# Fitting a two-helix minibinder to an actinomycete protein

A tryptophan sits in a loop near the start of the target chain, between an isoleucine and an aspartate, offering a binder its broad aromatic ring. The target is a putative pyridoxamine 5'-phosphate oxidase domain-containing protein from Actinomycetota, and the binder is a 64-residue minibinder with two helices. Every structure and binding change described here is computed, not measured.

Target sequence: MRRALRGWPQVGIWDQMFALLTVDAEGFPHVCLLSRAELEAGVSEIRAVIASPTTSANLKRSRRATLMVIDPAAAWYCKLEVLGLRVRDGEPLGAKFQVASVKRDSVDVALKPARFLPTAALTRAEDWRRSERLLAALDEAAS

Starting binder: HKNLTPKERKRMEKKVEYLLARSSDALEDARIEKATNGPTPENDREIDRLEKIIEILVRKLMDL

Computed backbone of the complex, before any changes:
């Protein structure tokens, strides 16, 4: 199942900035930015750790999202449908998605995407160790 | 990194951050080169090397 995402932008570069788009209660798009540590890609699914309260509420309500990834070769737009949510008090939301579609958009000019600075401050602010544990917990629940 | 004092830990963090920033910039340059001029075996090896170095540096940063 992991092979469906291999021709897709590389989800393993630690300074990548991933935009997760959801629709809020008023019908407006909402964006949260995720780091590589908050995402894991399988063959036909994506798992995420969501710390944003607004994004969490949007996913509980509408169960759909779009993941936008930009790399030097292209922009990628992945439509996602919620397969399951892991909700625990005091923890970020765990979300598992089915990849419904992927669109590649290229303009034949190399892009220079926005990137995080992968600093110690970032690893602590996003709690990368906890994110790793939560992503693993989502994987175990699926099996 | 057992037994590092707070000052020693901060110094190590700064070293790792510097190396990570330099490696990440080099990787971006190599990926832009690939996107602009297409793949070459030499550049693909450099991308692979940098990805491995970055993984090691990130793991070290998380363990500090």
């Amino acid at each position: 199942m992991r092979r469906a995402l291999r021709g897709w932008p590389q989800v393993g570069i630690w300074d990548q900035m991933f935009a997760l788009l959801t629709v809020d209660a008023e019908g407006f798009p909402h964006v949260c930015l995720l780091s590589r540590a908050e995402l894991e890609a399988g063959v036909s699914e994506i798992r995420a750790v969501i710390a944003s309260p607004t994004t969490s509420a949007n996913l509980k309500r509408s169960r759909r999202a779009t993941l936008m990834v930009i790399d030097p070769a292209a922009a990628w737009y992945c439509k996602l449908e919620v397969l399951g949510l892991r909700v625990r008090d005091g923890e970020p939301l765990g979300a598992k998605f089915q990849v419904a579609s992927v669109k590649r958009d290229s303009v034949d000019v190399a892009l220079k995407p926005a990137r995080f600075l992968p600093t110690a401050a970032l690893t602590r602010a996003e709690d990368w160790r906890r994110s790793e544990r939560l992503l693993a917990a989502l994987d175990e629940a699926a099996s | 990194h057992k037994n590092l004092t707070p000052k020693e830990r901060k110094r190590m963090e700064k070293k790792v951050e510097y190396l990570l920033a330099r490696s990440s910039d080099a990787l971006e340059d190599a990926r832009i080169e690939k996107a602009t001029n297409g793949p070459t075996p030499e550049n693909d090896r450099e991308i692979d090397r940098l990805e491995k170095i970055i993984e090691i540096l990130v793991r070290k940063l998380m363990d500090l």

That tryptophan is the target's Trp14, and the binder's second helix lies against it. The first helix runs past the target's Ala120, Arg115 and Pro72. Each round alters the running best, initially the starting binder. Substitutions are always in the binder, and the residues they touch belong to the target.

## Round 1: E28D and M62F

Glu28, in the first helix, lies against the target's Lys112 and forms a salt bridge with Arg115. Met62, in the second, touches Trp128 and Arg129.

Together the substitutions are expected to hurt binding badly, and the binder can no longer be placed reliably. Aspartate may be too short for the bridge, or phenylalanine too rigid to replace methionine; the pair cannot tell us which.

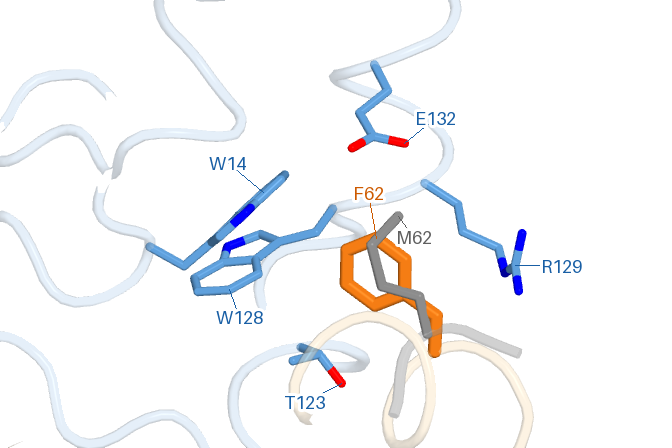
M62F near the target's Trp14, Trp128 and Arg129, with the old side chain gray, the new one orange and target residues blue. Here and below, any dashes link polar atoms that lie close in one sampled model; the text counts only contacts that most of the models share.

## Round 2: I32N

Ile32, in the first helix, rests on the target's Pro72. Asparagine here is expected to hurt, and the binder's placement becomes uncertain. A proline ring is largely nonpolar, so it probably suits a hydrocarbon neighbor better than an amide that needs hydrogen bonds.

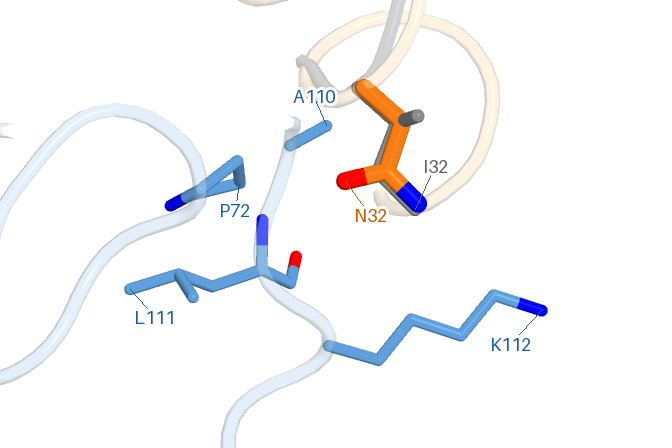
I32N with the target's Pro72, Leu111 and Lys112.

## Round 3: L61P

Leu61, late in the second helix, touches the target's Thr119, Ala120 and Thr123. Proline is expected to hurt severely, and no dependable complex emerges. It lacks both leucine's reach and the backbone NH that a helix uses for hydrogen bonding, so packing and helix may both suffer.

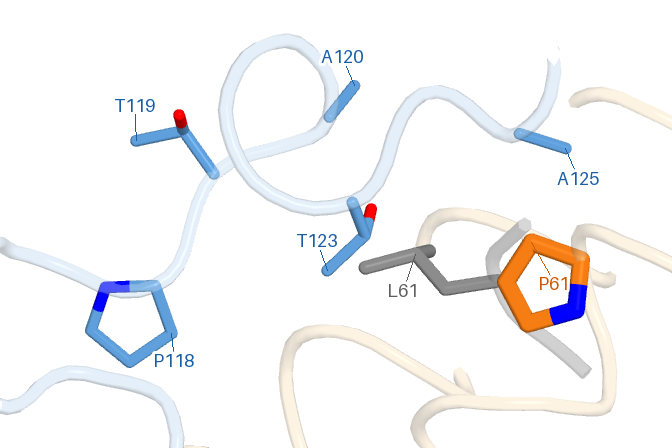
L61P beside the target's Thr119, Ala120 and Thr123.

## Round 4: E17Q and L61Y

Glu17, in the first helix, touches the target's Thr119 and hydrogen-bonds to the backbone of Ala120. Leu61 meets the same two residues, along with Thr123.

The pair is expected to hurt, leaving the binding arrangement in doubt. Neutral glutamine may accept the backbone hydrogen bond less well, or tyrosine may crowd a space that fits leucine.

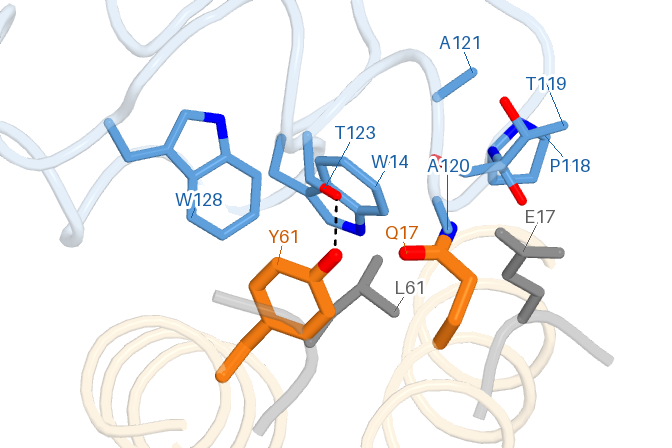
L61Y and E17Q around the target's Thr119, Ala120 and Thr123.

## Round 5: I54M

Ile54, in the second helix, lies against the target's Trp14. Methionine is expected to help greatly, and this variant becomes the running best.

Met54 touches Asp15 instead, and the binder's Ser24 adds a hydrogen bond to Arg115 alongside its backbone one. Isoleucine branches right next to the backbone, so a side chain without that branch may let the helices settle better against the target.

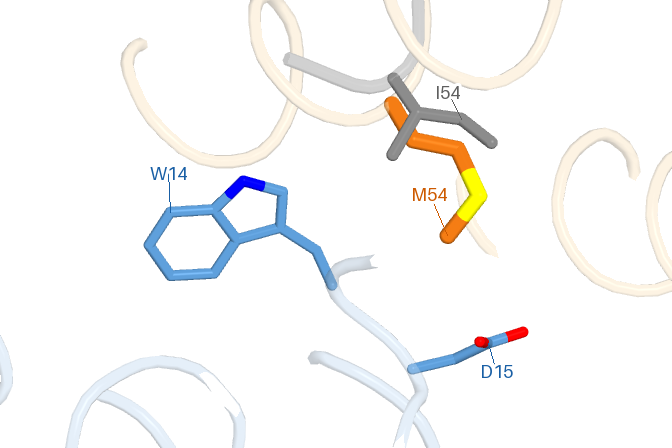
I54M next to the target's Trp14 and Asp15.

## Round 6: R31N and I32V

Both positions are in the first helix. Arg31, which began with a salt bridge to the target's Asp71, now lies against Ile13 and Pro72. Ile32 touches Pro72 and Lys112.

These substitutions are expected to hurt a great deal. Both new residues keep Pro72, but Asn31 loses Ile13 and Val32 loses Lys112. The shorter side chains probably cover too little surface, though their shares of the loss are unknown.

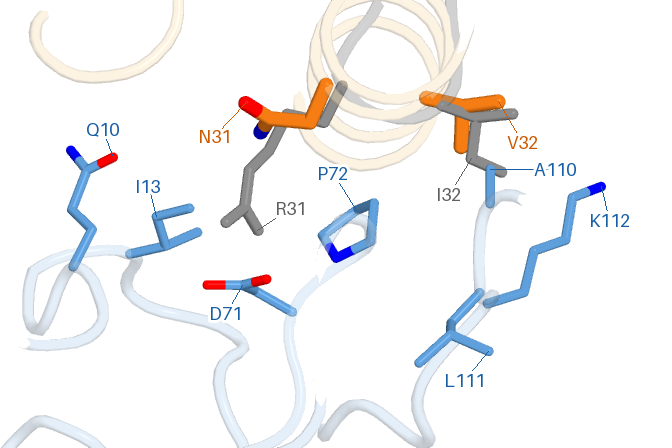
R31N and I32V with the target's Ile13, Pro72 and Lys112.

## Round 7: R31M and M54I

Arg31 spans the target's Ile13 and Pro72, while Met54 touches Asp15. The combination is expected to hurt sharply.

Met31 keeps both partners and adds Asp71, but Ile54 shifts back to Trp14. Elsewhere, the binder's Ser24 loses hydrogen bonds to Asp15 and Arg115, and its Glu51 leaves Ile13. Undoing the substitution from round 5 could explain much of this, so methionine at 31 cannot be judged separately.

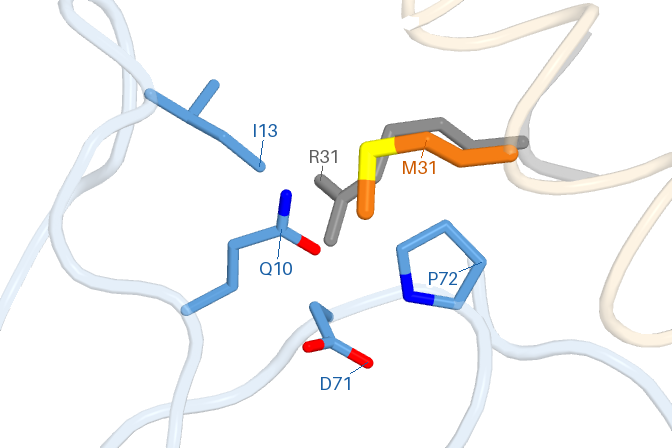
R31M among the target's Ile13, Asp71 and Pro72.

## Round 8: E51V and M54L

In the second helix, Glu51 hydrogen-bonds to the target's Gln10 and touches Ile13. One turn along, Met54 meets Asp15. This pair is expected to help, and the running best now carries Val51 and Leu54.

Val51 gives up the hydrogen bond but keeps Ile13, and Leu54 reaches both Trp14 and Asp15. The binder's Met62 gains Trp14, while its Leu61 loses Thr123. A more continuous nonpolar face against the loop is a plausible reason, although neither substitution can be credited alone.

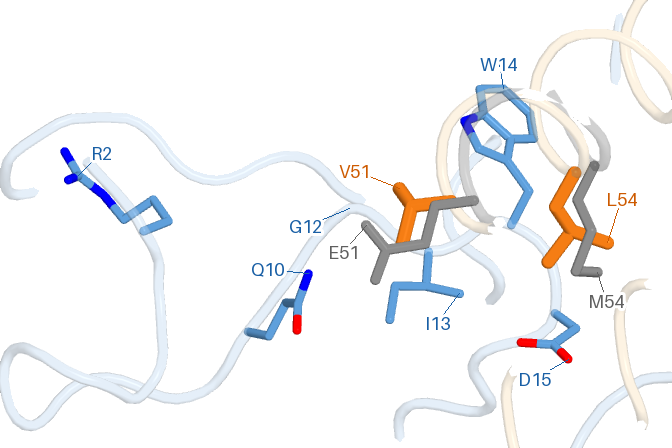
E51V and M54L along the target's Gln10, Ile13, Trp14 and Asp15.

## Round 9: L54F and V58I

Leu54 touches the target's Trp14 and Asp15. Val58, a turn further along the second helix, sits among Trp14, Pro118 and Trp128. Enlarging both is expected to hurt considerably.

Phe54 keeps leucine's partners and adds Pro118, but Ile58 loses Pro118 and the binder's Val51 leaves Ile13. The extra bulk may push the helix out of place. Reaching Asp15 from position 54 is evidently not enough by itself.

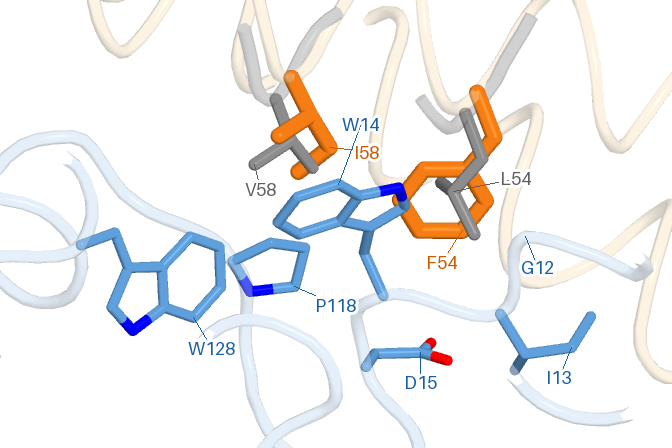
L54F and V58I with the target's Trp14, Asp15, Pro118 and Trp128.

## Round 10: M62A

Met62 now touches the target's Trp14, Thr123, Trp128 and Arg129. Trimming it to alanine is expected to hurt badly, and the binder has no reliable position. Methionine's flexible, sulfur-containing chain fits well against aromatic rings, and a lone methyl group probably leaves a gap by the two tryptophans.

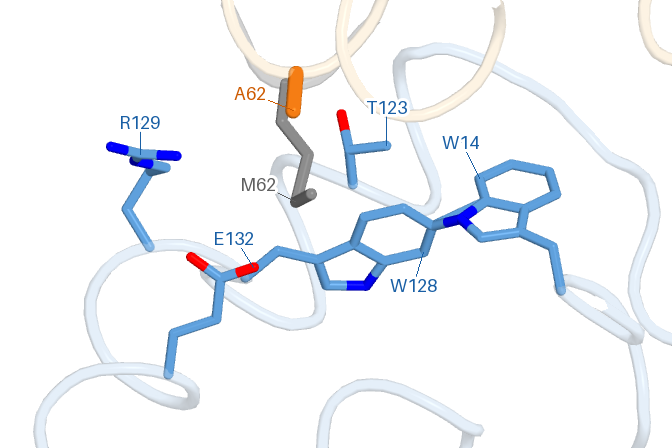
M62A amid the target's Trp14, Thr123, Trp128 and Arg129.

## Round 11: R59V

Arg59, in the second helix, lies along the target's Trp14 and forms a salt bridge with Glu132. Valine is expected to hurt. It loses both contacts and only grazes Arg129, suggesting that this position benefits from arginine's length and positive charge.

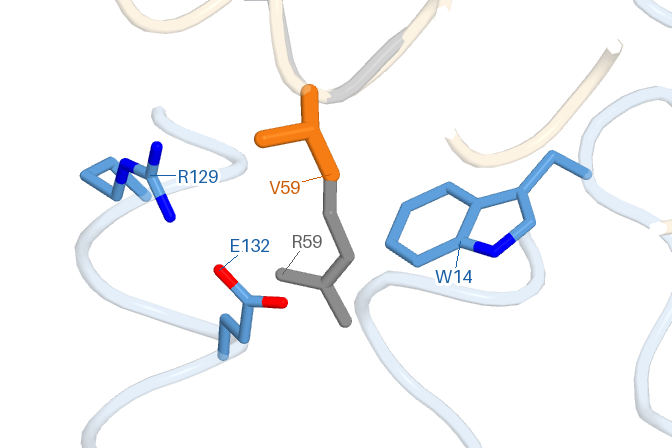
R59V near the target's Trp14, Arg129 and Glu132.

## Round 12: L54A and R59L

Leu54 meets the target's Trp14 and Asp15, and Arg59 links Trp14 with Glu132. Replacing the two is expected to hurt heavily.

Ala54 retains only Trp14, and Leu59 finds no lasting partner. The binder's Arg31 and Val51 both lose Ile13, and its Glu55 loses Trp14. The hold on the whole loop seems to loosen, perhaps because the smaller side chain at 54 compounds the missing salt bridge.

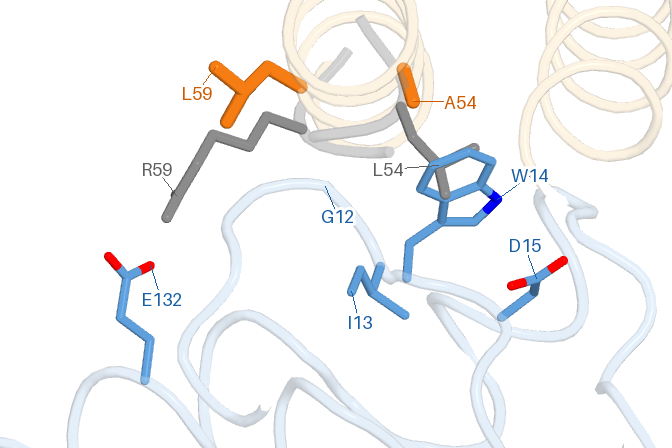
L54A and R59L with the target's Trp14, Asp15 and Glu132.

## Round 13: E13A and K34L

The binder's Glu13, in the first helix, touches the target's Ala120 and forms a salt bridge with Arg124. Lys34, far along the same helix, just brushes Leu5.

The two substitutions are expected to hurt. Ala13 makes only faint contact with Ala120, as Leu34 does with Arg2. The lost salt bridge is the likelier cause, though it is not tested alone.

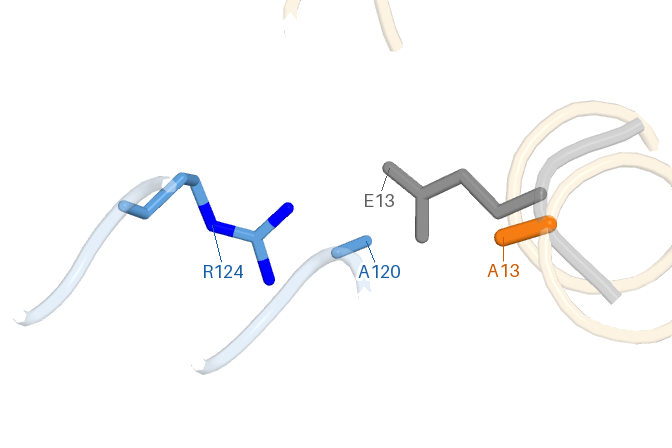
E13A opposite the target's Ala120 and Arg124.

## Round 14: L61Q and M62V

Leu61 lies against the target's Pro118, Thr119 and Ala120, while Met62 touches Trp14, Thr123, Trp128 and Arg129. This pair is expected to hurt severely, and the predicted complex is unreliable. Glutamine brings a polar group to a largely nonpolar patch, and valine lacks methionine's reach, so either could be responsible.

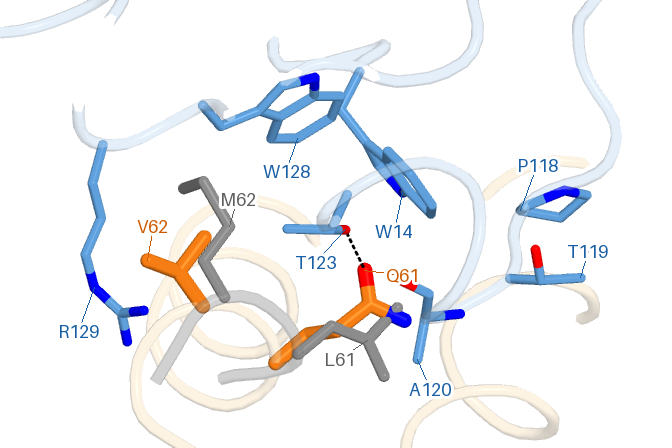
L61Q and M62V near the target's Trp14, Pro118, Ala120 and Trp128.

## Round 15: L61E

The partners of Leu61 are still the target's Pro118, Thr119 and Ala120. Glutamate is expected to hurt greatly, with no trustworthy placement for the binder. Burying a charge against these uncharged residues is probably costly. Together with the proline, tyrosine and glutamine variants, this suggests a need for a medium-sized, nonpolar side chain that suits a helix.

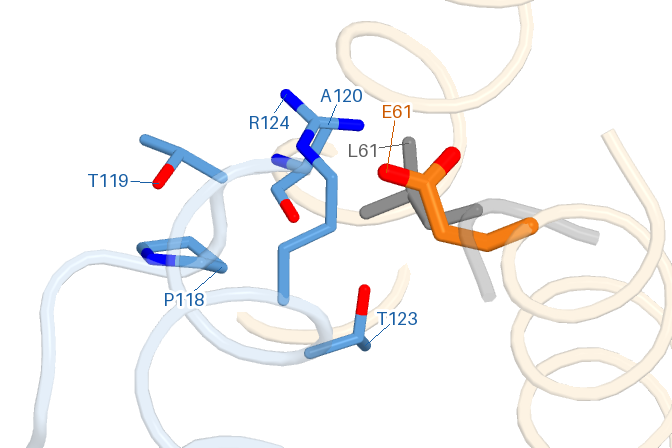
L61E by the target's Pro118, Thr119 and Ala120.

## Round 16: K34E

Lys34, in the first helix, only skims the target's Leu5. Reversing its charge is expected to make little difference, and the running best stays as it is. Glu34 has no consistent target contact, as befits a position at the edge of the interface.

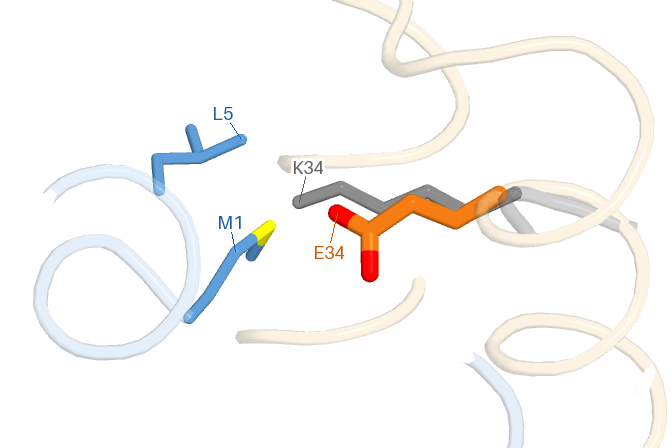
K34E with the target's Met1 and Leu5.

## The resulting design

The best design overall comes from round 8 and differs from the start by E51V and I54L. Its interface is modelled with confidence, and it is predicted to bind far better than the starting binder.

Final binder: HKNLTPKERKRMEKKVEYLLARSSDALEDARIEKATNGPTPENDREIDRLVKILEILVRKLMDL

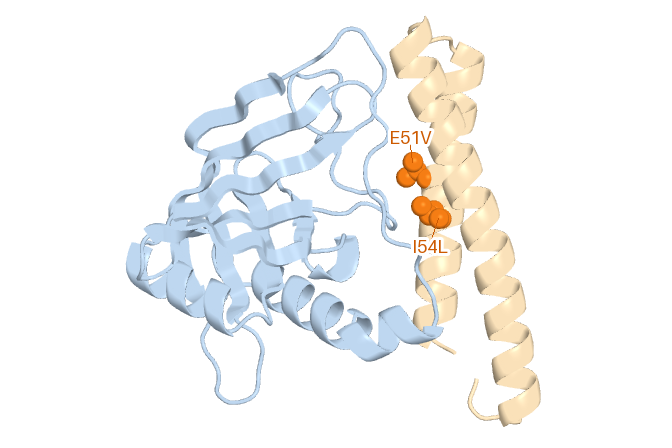
The final complex, with the target pale blue, the binder pale orange and the side chains at binder positions 51 and 54 as orange spheres.

## What this target wants from a binder

The predictions favor a well-fitted nonpolar face on the second helix, covering the target's Ile13, Trp14, Pro118 and Trp128. Binder position 54 does best with methionine or, alongside Val51, leucine. Leucine at 61 and methionine at 62 outperform every variant that replaces them. Val58 is worth keeping, though it was only changed in a pair.

Around this core, the predictions favor Arg59 facing the target's Glu132, Ile32 on Pro72 and a long side chain at 31 reaching Ile13. They also support keeping Glu13 opposite Arg124, Glu17 by the Ala120 backbone and Glu28 opposite Arg115, although that evidence comes from paired substitutions. In the final model, the binder's Ser24 and Asp25 also engage Arg115. Position 34 appears tolerant.

The modelled results argue against proline or charge at 61, a polar amide at 32, short side chains at 59 and 62, a return to isoleucine at 54, and added bulk at 54 and 58 together.